# Minibinder mutations against a bacterial cytoplasmic protein

The target is a bacterial cytoplasmic protein.

Target sequence: MKYISILRGINVGGKKKIKMFDLKALYESLGFCNVITYIQSGNVIFESNVKNKTSLKVLIEEAIKSKYKFSVPVELRTHRELANIIKNCPFGDVDLEENGTKVLVTFFDAAPSNDNVKKLLNTVVLPEQLVVKGKEAYVYCPGGYGKSKLSNTFLEKKFDVNATTRNWKSVSTLFELSM

Starting binder sequence: DRRLDRRIDRALGRGDEFIANGGPPDDTFDLILYFKDQVADARDIPDPAARRRALRKALRDFRRAFREVVREHRQ

Predicted structure:
């Protein structure tokens, strides 16, 4: 089964430094096959016969903690789940190729409560858009992600979940690499 | 501290503008994401002096890292 793993907060601000060559080797040492790393933010495609994503998430997080002595949250999706995430993008009127840095996917470790989602959605002001579908949020920031209040940590706090965010350019590239 | 908030917003805007003007989107986006997370965490600090110090540190760290991304892109 093909998996995409997304690491939170590595190789940025001079902190949590992990070389992509070493990260690939670490995944291979866990018995994963066909390991592909993509860019310094820590996106890793791999194959495993293990079907329990929680077991894989814990295994990877523990291996990173053991080797590097710092904690890195890891989010996992299957290739099929990522295909559905792309298919379910709600922004049909947005040219995703041209706006790939202004459309974001926030990957949650658990589905936020409907009450928390409803409460936050009432405060979102156009032209920004937020759509929550299960364990993902789609964010449209036509003025740029930097200007938006809909940041990864803001969503974590409002939804009481852990999250990792990637722009659409990265999400679509990861899907292509996982084919 | 409205002055510090405006400086943070301006720095984030410069990151967005750099991407829009053909800067390296992956490195710049990752830096923006990290900085926004640092700012969000700092704004939750209850003590106003500690909060201001954390926000100033985040802004300094962002400016340094952003200059590096710009410099590497040009040469």
């Amino acid at each position: 089964m093909k998996y995409i793993s997304i690491l939170r907060g590595i190789n940025v601000g001079g902190k949590k430094k992990i070389k992509m060559f070493d990260l690939k080797a670490l995944y291979e040492s866990l018995g994963f096959c066909n390991v592909i790393t993509y860019i310094q933010s820590g996106n890793v495609i791999f194959e495993s016969n293990v079907k329990n994503k929680t077991s894989l998430k814990v295994l990877i997080e523990e291996a990173i903690k053991s080797k590097y002595k710092f904690s890195v949250p890891v989010e996992l999706r299957t290739h099929r789940e990522l295909a559905n995430i792309i298919k379910n993008c709600p922004f049909g009127d947005v040219d995703l190729e041209e706006n790939g840095t202004k459309v974001l996917v926030t990957f949650f470790d658990a589905a936020p409560s409907n009450d928390n989602v409803k409460k936050l959605l009432n405060t979102v002001v156009l032209p920004e858009q937020l759509v929550v579908k299960g364990k993902e949020a789609y964010v449209y920031c036509p003025g740029g992600y930097g200007k938006s209040k809909l940041s990864n940590t803001f969503l974590e706090k409002k939804f009481d979940v852990n999250a990792t965010t990637r722009n659409w350019k990265s999400v679509s590239t990861l899907f292509e690499l996982s084919m | 501290d409205r002055r510090l908030d405006r400086r943070i917003d301006r720095a984030l805007g410069r990151g967005d503008e750099f991407i829009a003007n053909g800067g390296p989107p992956d490195d710049t986006f990752d830096l923006i994401l990290y900085f926004k997370d640092q700012v969000a965490d700092a704004r939750d600090i209850p003590d106003p002096a500690a909060r201001r110090r954390a926000l100033r540190k985040a802004l300094r760290d962002f400016r340094r890292a952003f200059r590096e991304v710009v410099r590497e892109h040009r040469q």

All structures and binding outcomes described here are computational predictions, and none has been measured.

## Design 1: D26N+L33A+D37S

Three mutations alter the binder's second helix. D26 lies against target I39 and forms a salt bridge with K169. Binder L33 rests on target Y145 and T165, while D37 pairs with target R8 and hydrogen-bonds to T153.

The design is predicted to bind more weakly. N26 exchanges its salt bridge for hydrogen bonds to target N167 and S170, while A33 and S37 hardly reach the target. Lost packing and charge pairing are plausible causes, though the mutations cannot be separated. The starting sequence remains the parent, the best design so far and the basis for the next.

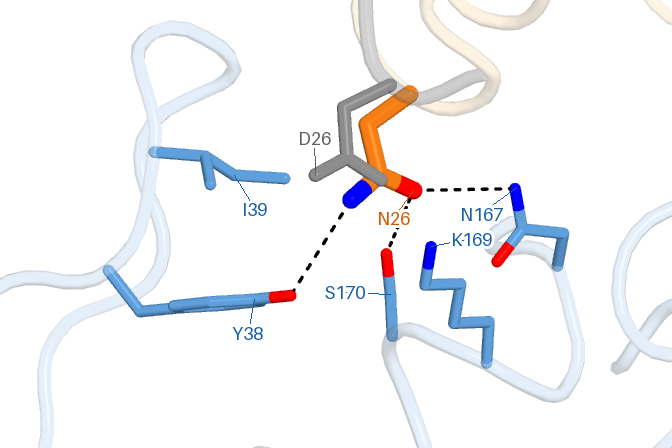
D26N is shown with the old side chain in gray, the new one in orange, and target Y38, I39, N167, K169 and S170 in blue. The close-ups each come from a single predicted structure, whose polar contacts are dashed; the text follows the consensus of the predictions, so the two can differ.

## Design 2: D30G

Binder D30, in helix 2, only grazes target V12 and S41. With glycine here, predicted affinity is essentially unchanged, and the parent stays.

G30 keeps a marginal contact with V12. Elsewhere, binder F29 trades target N167 for T165, and binder D26 loses its salt bridge to K169, which suggests that this charge pair contributes little.

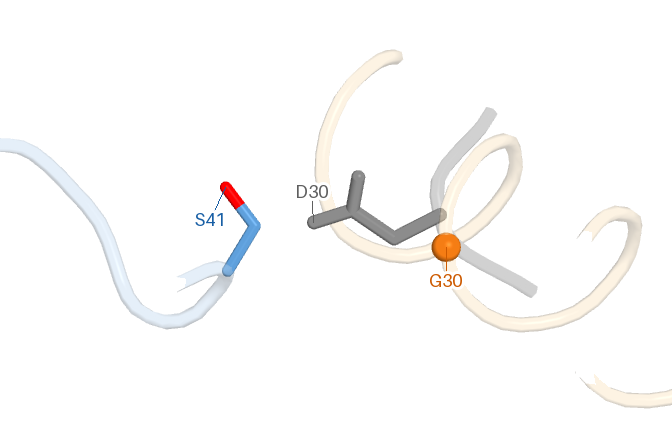
D30G is shown beside target S41.

## Design 3: F29M+L33A+K36R

These helix 2 residues all meet target Y145. F29 also contacts target L104, R166 and N167, and L33 contacts T165. Binder K36 lies along target G146 and S151 and hydrogen-bonds to the backbone of Y145, G146 and S148.

The modelled interaction gets much weaker, and the mutations are dropped. The binder cannot be placed reliably, so its new contacts are unknown. Removing an aromatic ring, shortening leucine and enlarging the charged tip of lysine may together disrupt the fit around Y145.

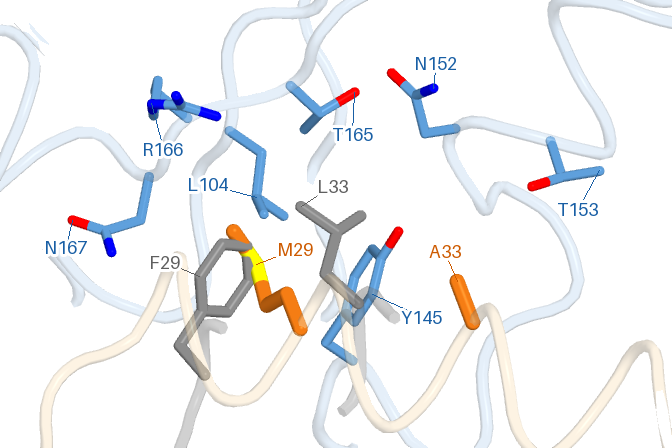
F29M+L33A is shown with nearby target residues, including L104, Y145, T165, R166 and N167.

## Design 4: Y34D

Binder Y34, in helix 2, leans against target V12 and G13. Replacing it with aspartate leaves the modelled interaction about as strong as before. D34 still touches V12 but not G13, so the ring appears dispensable in this background. The parent keeps tyrosine.

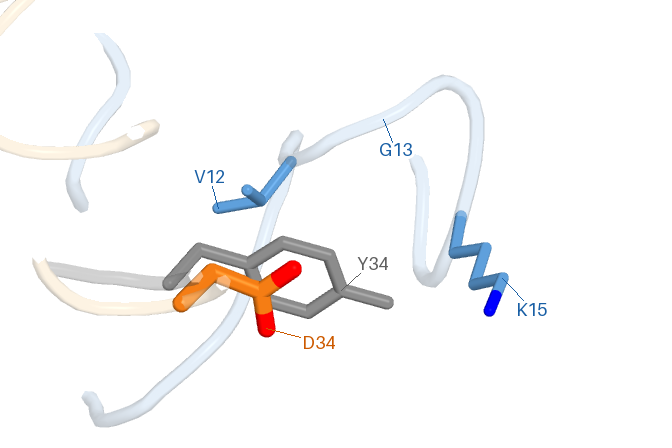
Y34D is shown near target V12, G13 and K15.

## Design 5: A20D+D26N+D41F

Binder A20, in helix 1, has no consistent target contact. In helix 2, D26 meets target I39 and K169, while D41 skims target T153 and K157.

Predicted affinity increases, and all three mutations pass into the new parent. D20 forms a salt bridge with target K102. N26 stays against I39 and hydrogen-bonds to target Y38, N167 and S170, whereas F41 only brushes target R8. The added charge pair and hydrogen bonds could both help, but neither is isolated. Because D26N also appears in design 1, the loss there more likely comes from L33A, D37S or both.

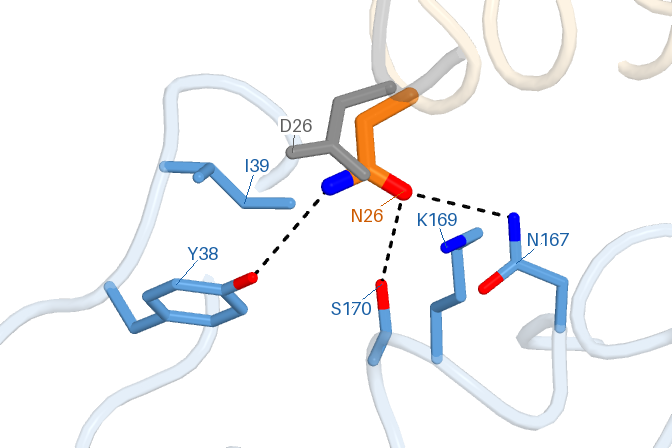
D26N is shown among target Y38, I39, N167, K169 and S170.

## Design 6: D27E+D37E+A40G

Along binder helix 2, D27 makes no lasting target contact, D37 pairs with target R8 and hydrogen-bonds to T153, and A40 sits against T153.

This combination is predicted to bind more tightly and becomes the parent. E27 still has no regular partner. E37 keeps the salt bridge and lies along R8 and T153, without the hydrogen bond, and G40 scarcely meets T153. The contacts offer no clear explanation, although removing the methyl group at position 40 might let the helix settle better against the target.

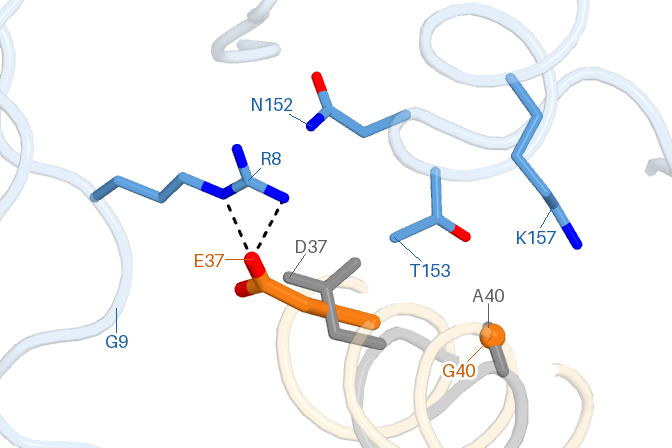
D37E+A40G is shown with target R8, G9, N152, T153 and K157.

## Design 7: G13Q+E37Q+D44Y

Binder G13, in helix 1, lightly touches target K147. In helix 2, E37 forms a salt bridge with target R8 and contacts T153, while D44 pairs with target K157.

Predicted affinity decreases, so the parent is retained. Q13 finds no stable partner, Q37 only grazes target R8, N152 and T153, and Y44 rests against K157. Both salt bridges disappear when the acidic side chains become neutral, and either loss could contribute.

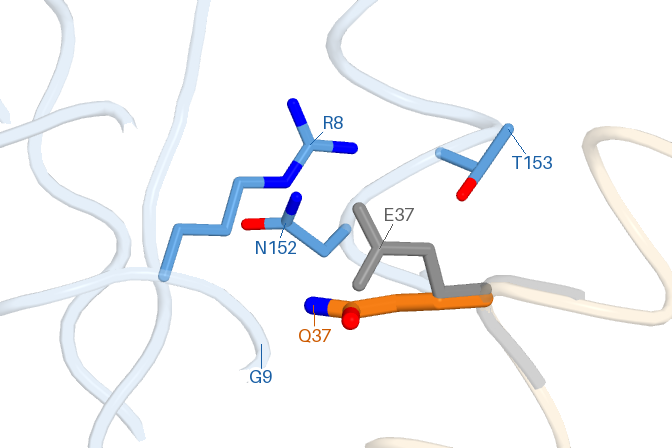
E37Q is shown beside target R8, G9, N152 and T153.

## Design 8: D16W+P25K+D44W

Binder D16, in helix 1, nestles against target G144 and G146 and hydrogen-bonds to the backbone of Y145, G146 and K147. In helix 2, P25 has faint contacts with target T101 and K169, and D44 pairs with K157.

The design is predicted to bind far more weakly and is set aside. No dependable bound arrangement emerges. D16W is a reasonable suspect, since a bulky indole cannot accept backbone hydrogen bonds as a carboxylate does. P25K may also bring a positive charge close to target K169.

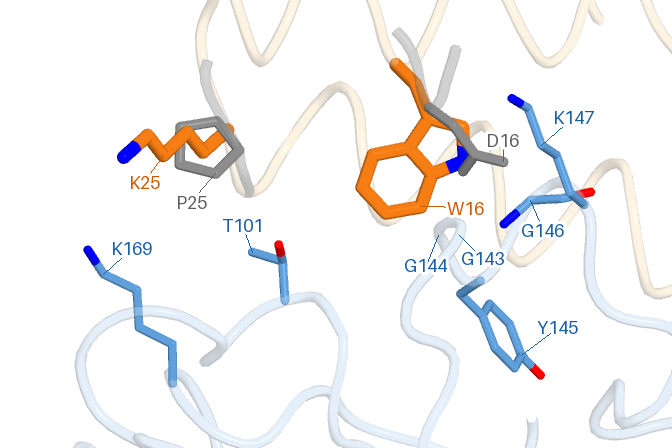
D16W+P25K is shown with target T101, G143 through K147, and K169.

## Design 9: F29V

The ring of binder F29 lies against target L104, Y145 and N167. With this single mutation, predicted affinity falls sharply, and the parent keeps phenylalanine.

V29 contacts target T101 and N167 but loses L104 and Y145, and binder K36 no longer rests against target G146. Valine is probably too short to fill this hydrophobic site, and its branching also suits a helix less well. Binder N26 gains hydrogen bonds to target Y38, N167 and S170, but these do not compensate.

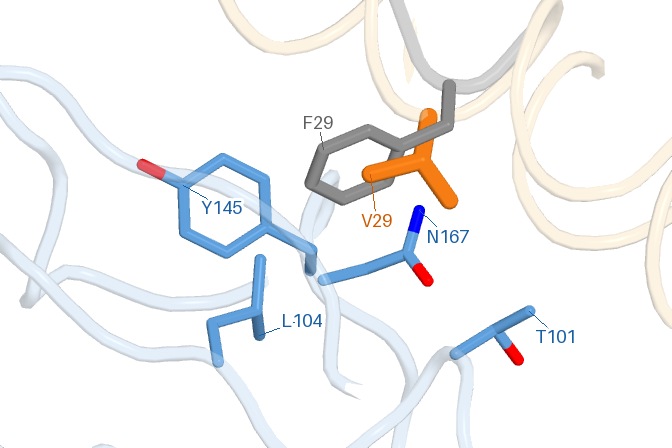
F29V is shown among target T101, L104, Y145 and N167.

## Design 10: D44W

Binder D44, the salt-bridge partner of target K157, now changes to tryptophan alone. Predicted affinity holds roughly steady, and the mutation is not kept.

W44 lies against K157, so either packing replaces the charge pair or neither matters much. This points to D16W, P25K or both as the source of the loss in design 8. It also makes E37Q a likelier cause than D44Y in design 7.

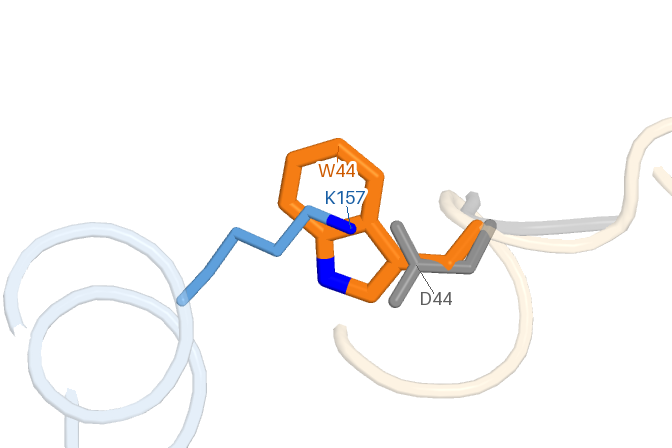
D44W is shown next to target K157.

## Design 11: E37D

Binder E37 runs along target R8 and T153 and forms a salt bridge with R8. The mutation restores the starting aspartate.

The modelled interaction gets stronger, making this design the parent. D37 keeps the salt bridge and adds a hydrogen bond to target N152. Binder D30 also gains a hydrogen bond to target S41, and Y34 gains contact with target G9. The shorter acid may seat the helix more snugly. The gain in design 6 therefore probably arises despite D37E.

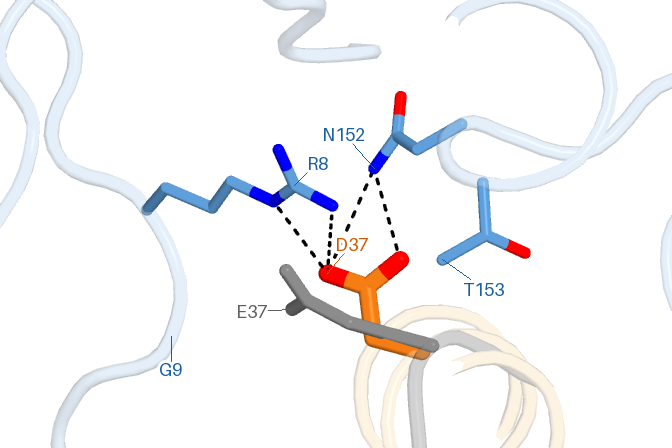
E37D is shown with target R8, G9, N152 and T153.

## Design 12: G40A

Binder G40 makes only glancing contact with target T153 and K157. Restoring the starting alanine makes the modelled interaction much weaker, so glycine stays.

A40 presses against T153, and its backbone hydrogen-bonds to K157. Binder N26 and F29 gain contacts too, but D37 loses its hydrogen bond to target N152, and Y34 loses target G9. The methyl group may shift the helix away from a better fit, although the contacts alone do not explain so large a drop. The result supports A40G as a helpful part of design 6.

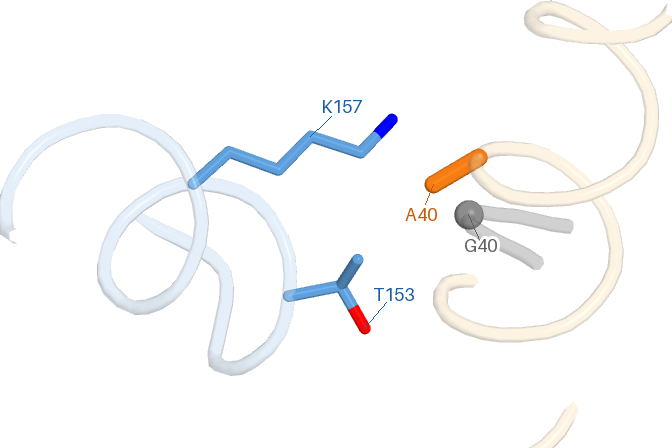
G40A is shown beside target T153 and K157.

## Design 13: D44G

This mutation removes the binder side chain that pairs with target K157. The design is predicted to bind about as tightly as the parent, which is retained.

G44 has no persistent target contact, and binder P25 loses its packing against target K169. With both glycine and tryptophan tolerated, position 44 appears to contribute little.

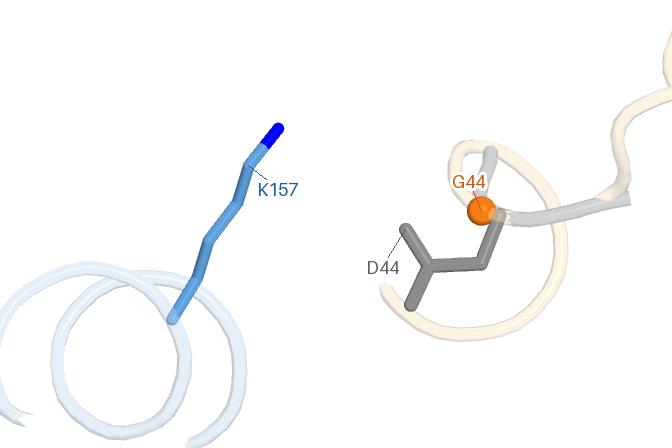
D44G is shown near target K157.

## Design 14: P25S+K36N+D44W

Binder P25 rests against target K169, and D44 pairs with target K157. Between them, K36 lies along target Y145 and G146 and hydrogen-bonds to the backbone of G146 and S148.

Predicted binding weakens, and none of the mutations is carried forward. S25 hydrogen-bonds to K169, and W44 contacts target T153 and K157. N36 only skims the target loop, and the hydrogen bonds from binder D30 and D37 to target S41 and N152 disappear. Since D44W alone is neutral in an earlier parent, losing the reach and charge of lysine is the likeliest cause, though P25S may contribute.

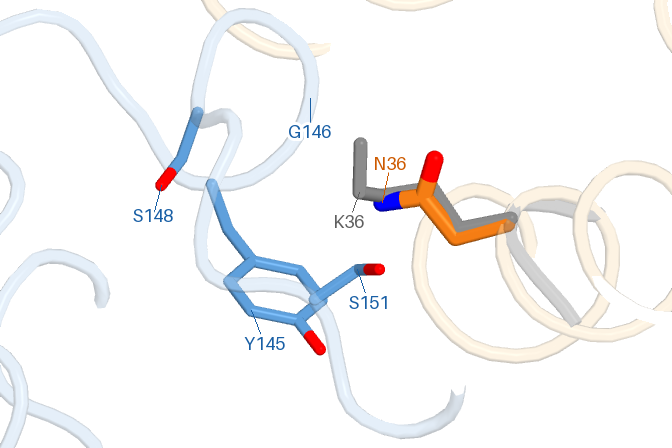
K36N is shown with target Y145, G146, S148 and S151.

## Design 15: G40F

Phenylalanine replaces binder G40, which is just within reach of target T153 and K157. The design is predicted to bind more weakly, and the parent stands.

F40 contacts target T153, F154 and K157, and binder N26 gains hydrogen bonds. However, binder L33 loses target T165, Y34 loses G9, and F29 shifts from N167 to R166. A side chain at position 40 again seems to disturb the rest of the helix. Size alone is not the explanation, because alanine costs more than phenylalanine, whose wider contacts may repay part of the penalty.

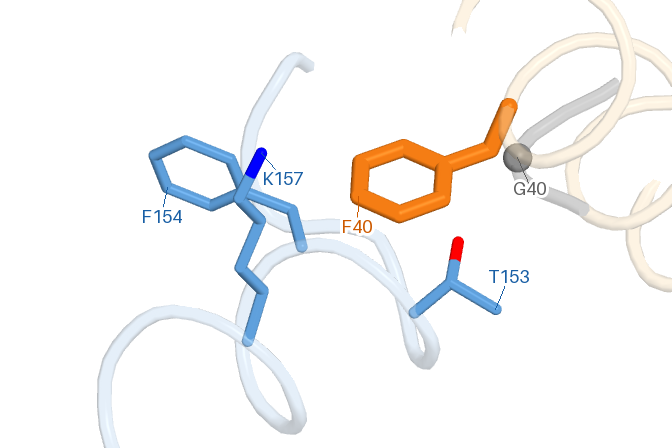
G40F is shown against target T153, F154 and K157.

## Final design: A20D+D26N+D27E+A40G+D41F

Design 11 is the best overall. It is predicted to bind far more tightly than the starting binder, and its interface is modelled with confidence.

Final binder sequence: DRRLDRRIDRALGRGDEFIDNGGPPNETFDLILYFKDQVGFARDIPDPAARRRALRKALRDFRRAFREVVREHRQ

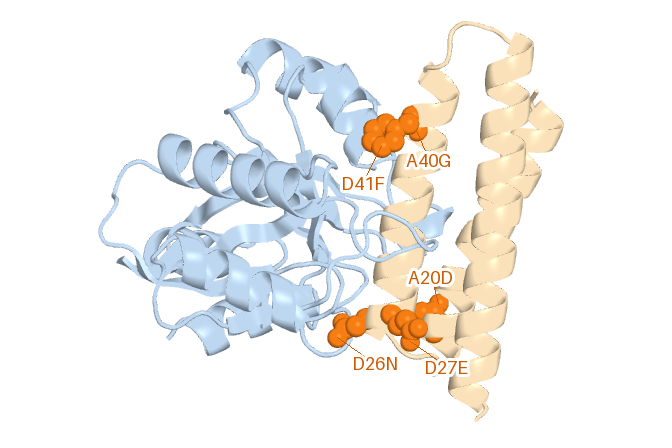
The final complex is shown with the target in pale blue, the binder in pale orange, and side chains that differ from the start as orange spheres.

## What the predictions favor

The predictions favor a hydrophobic center around target L104 and Y145. A large aromatic residue at binder position 29 has the clearest support, with I32 and L33 also covering Y145. Binder D16 and K36 hydrogen-bond to the backbone of the target loop from Y145 to S148, suggesting a need for a short acid at 16 and a long, positively charged donor at 36. The evidence for positions 16, 33 and 36 comes from combined mutations, and I32 is untested.

Farther along helix 2, the models prefer aspartate to glutamate at position 37, facing target R8 and N152. They prefer glycine to either alanine or phenylalanine at 40, facing target T153. Binder D20, N26 and F41, which finally meet target K102, Y38 and T153 respectively, are favored as a group, while E27 has no evident interface role. Positions 30, 34 and 44 tolerate the single mutations tried, although 30 and 34 gain their final contacts only after those tests.

The predictions argue against shrinking binder F29, neutralizing position 37, giving up the backbone hydrogen bonds made by D16 and K36, or adding a side chain at position 40, even when it brings new local contacts.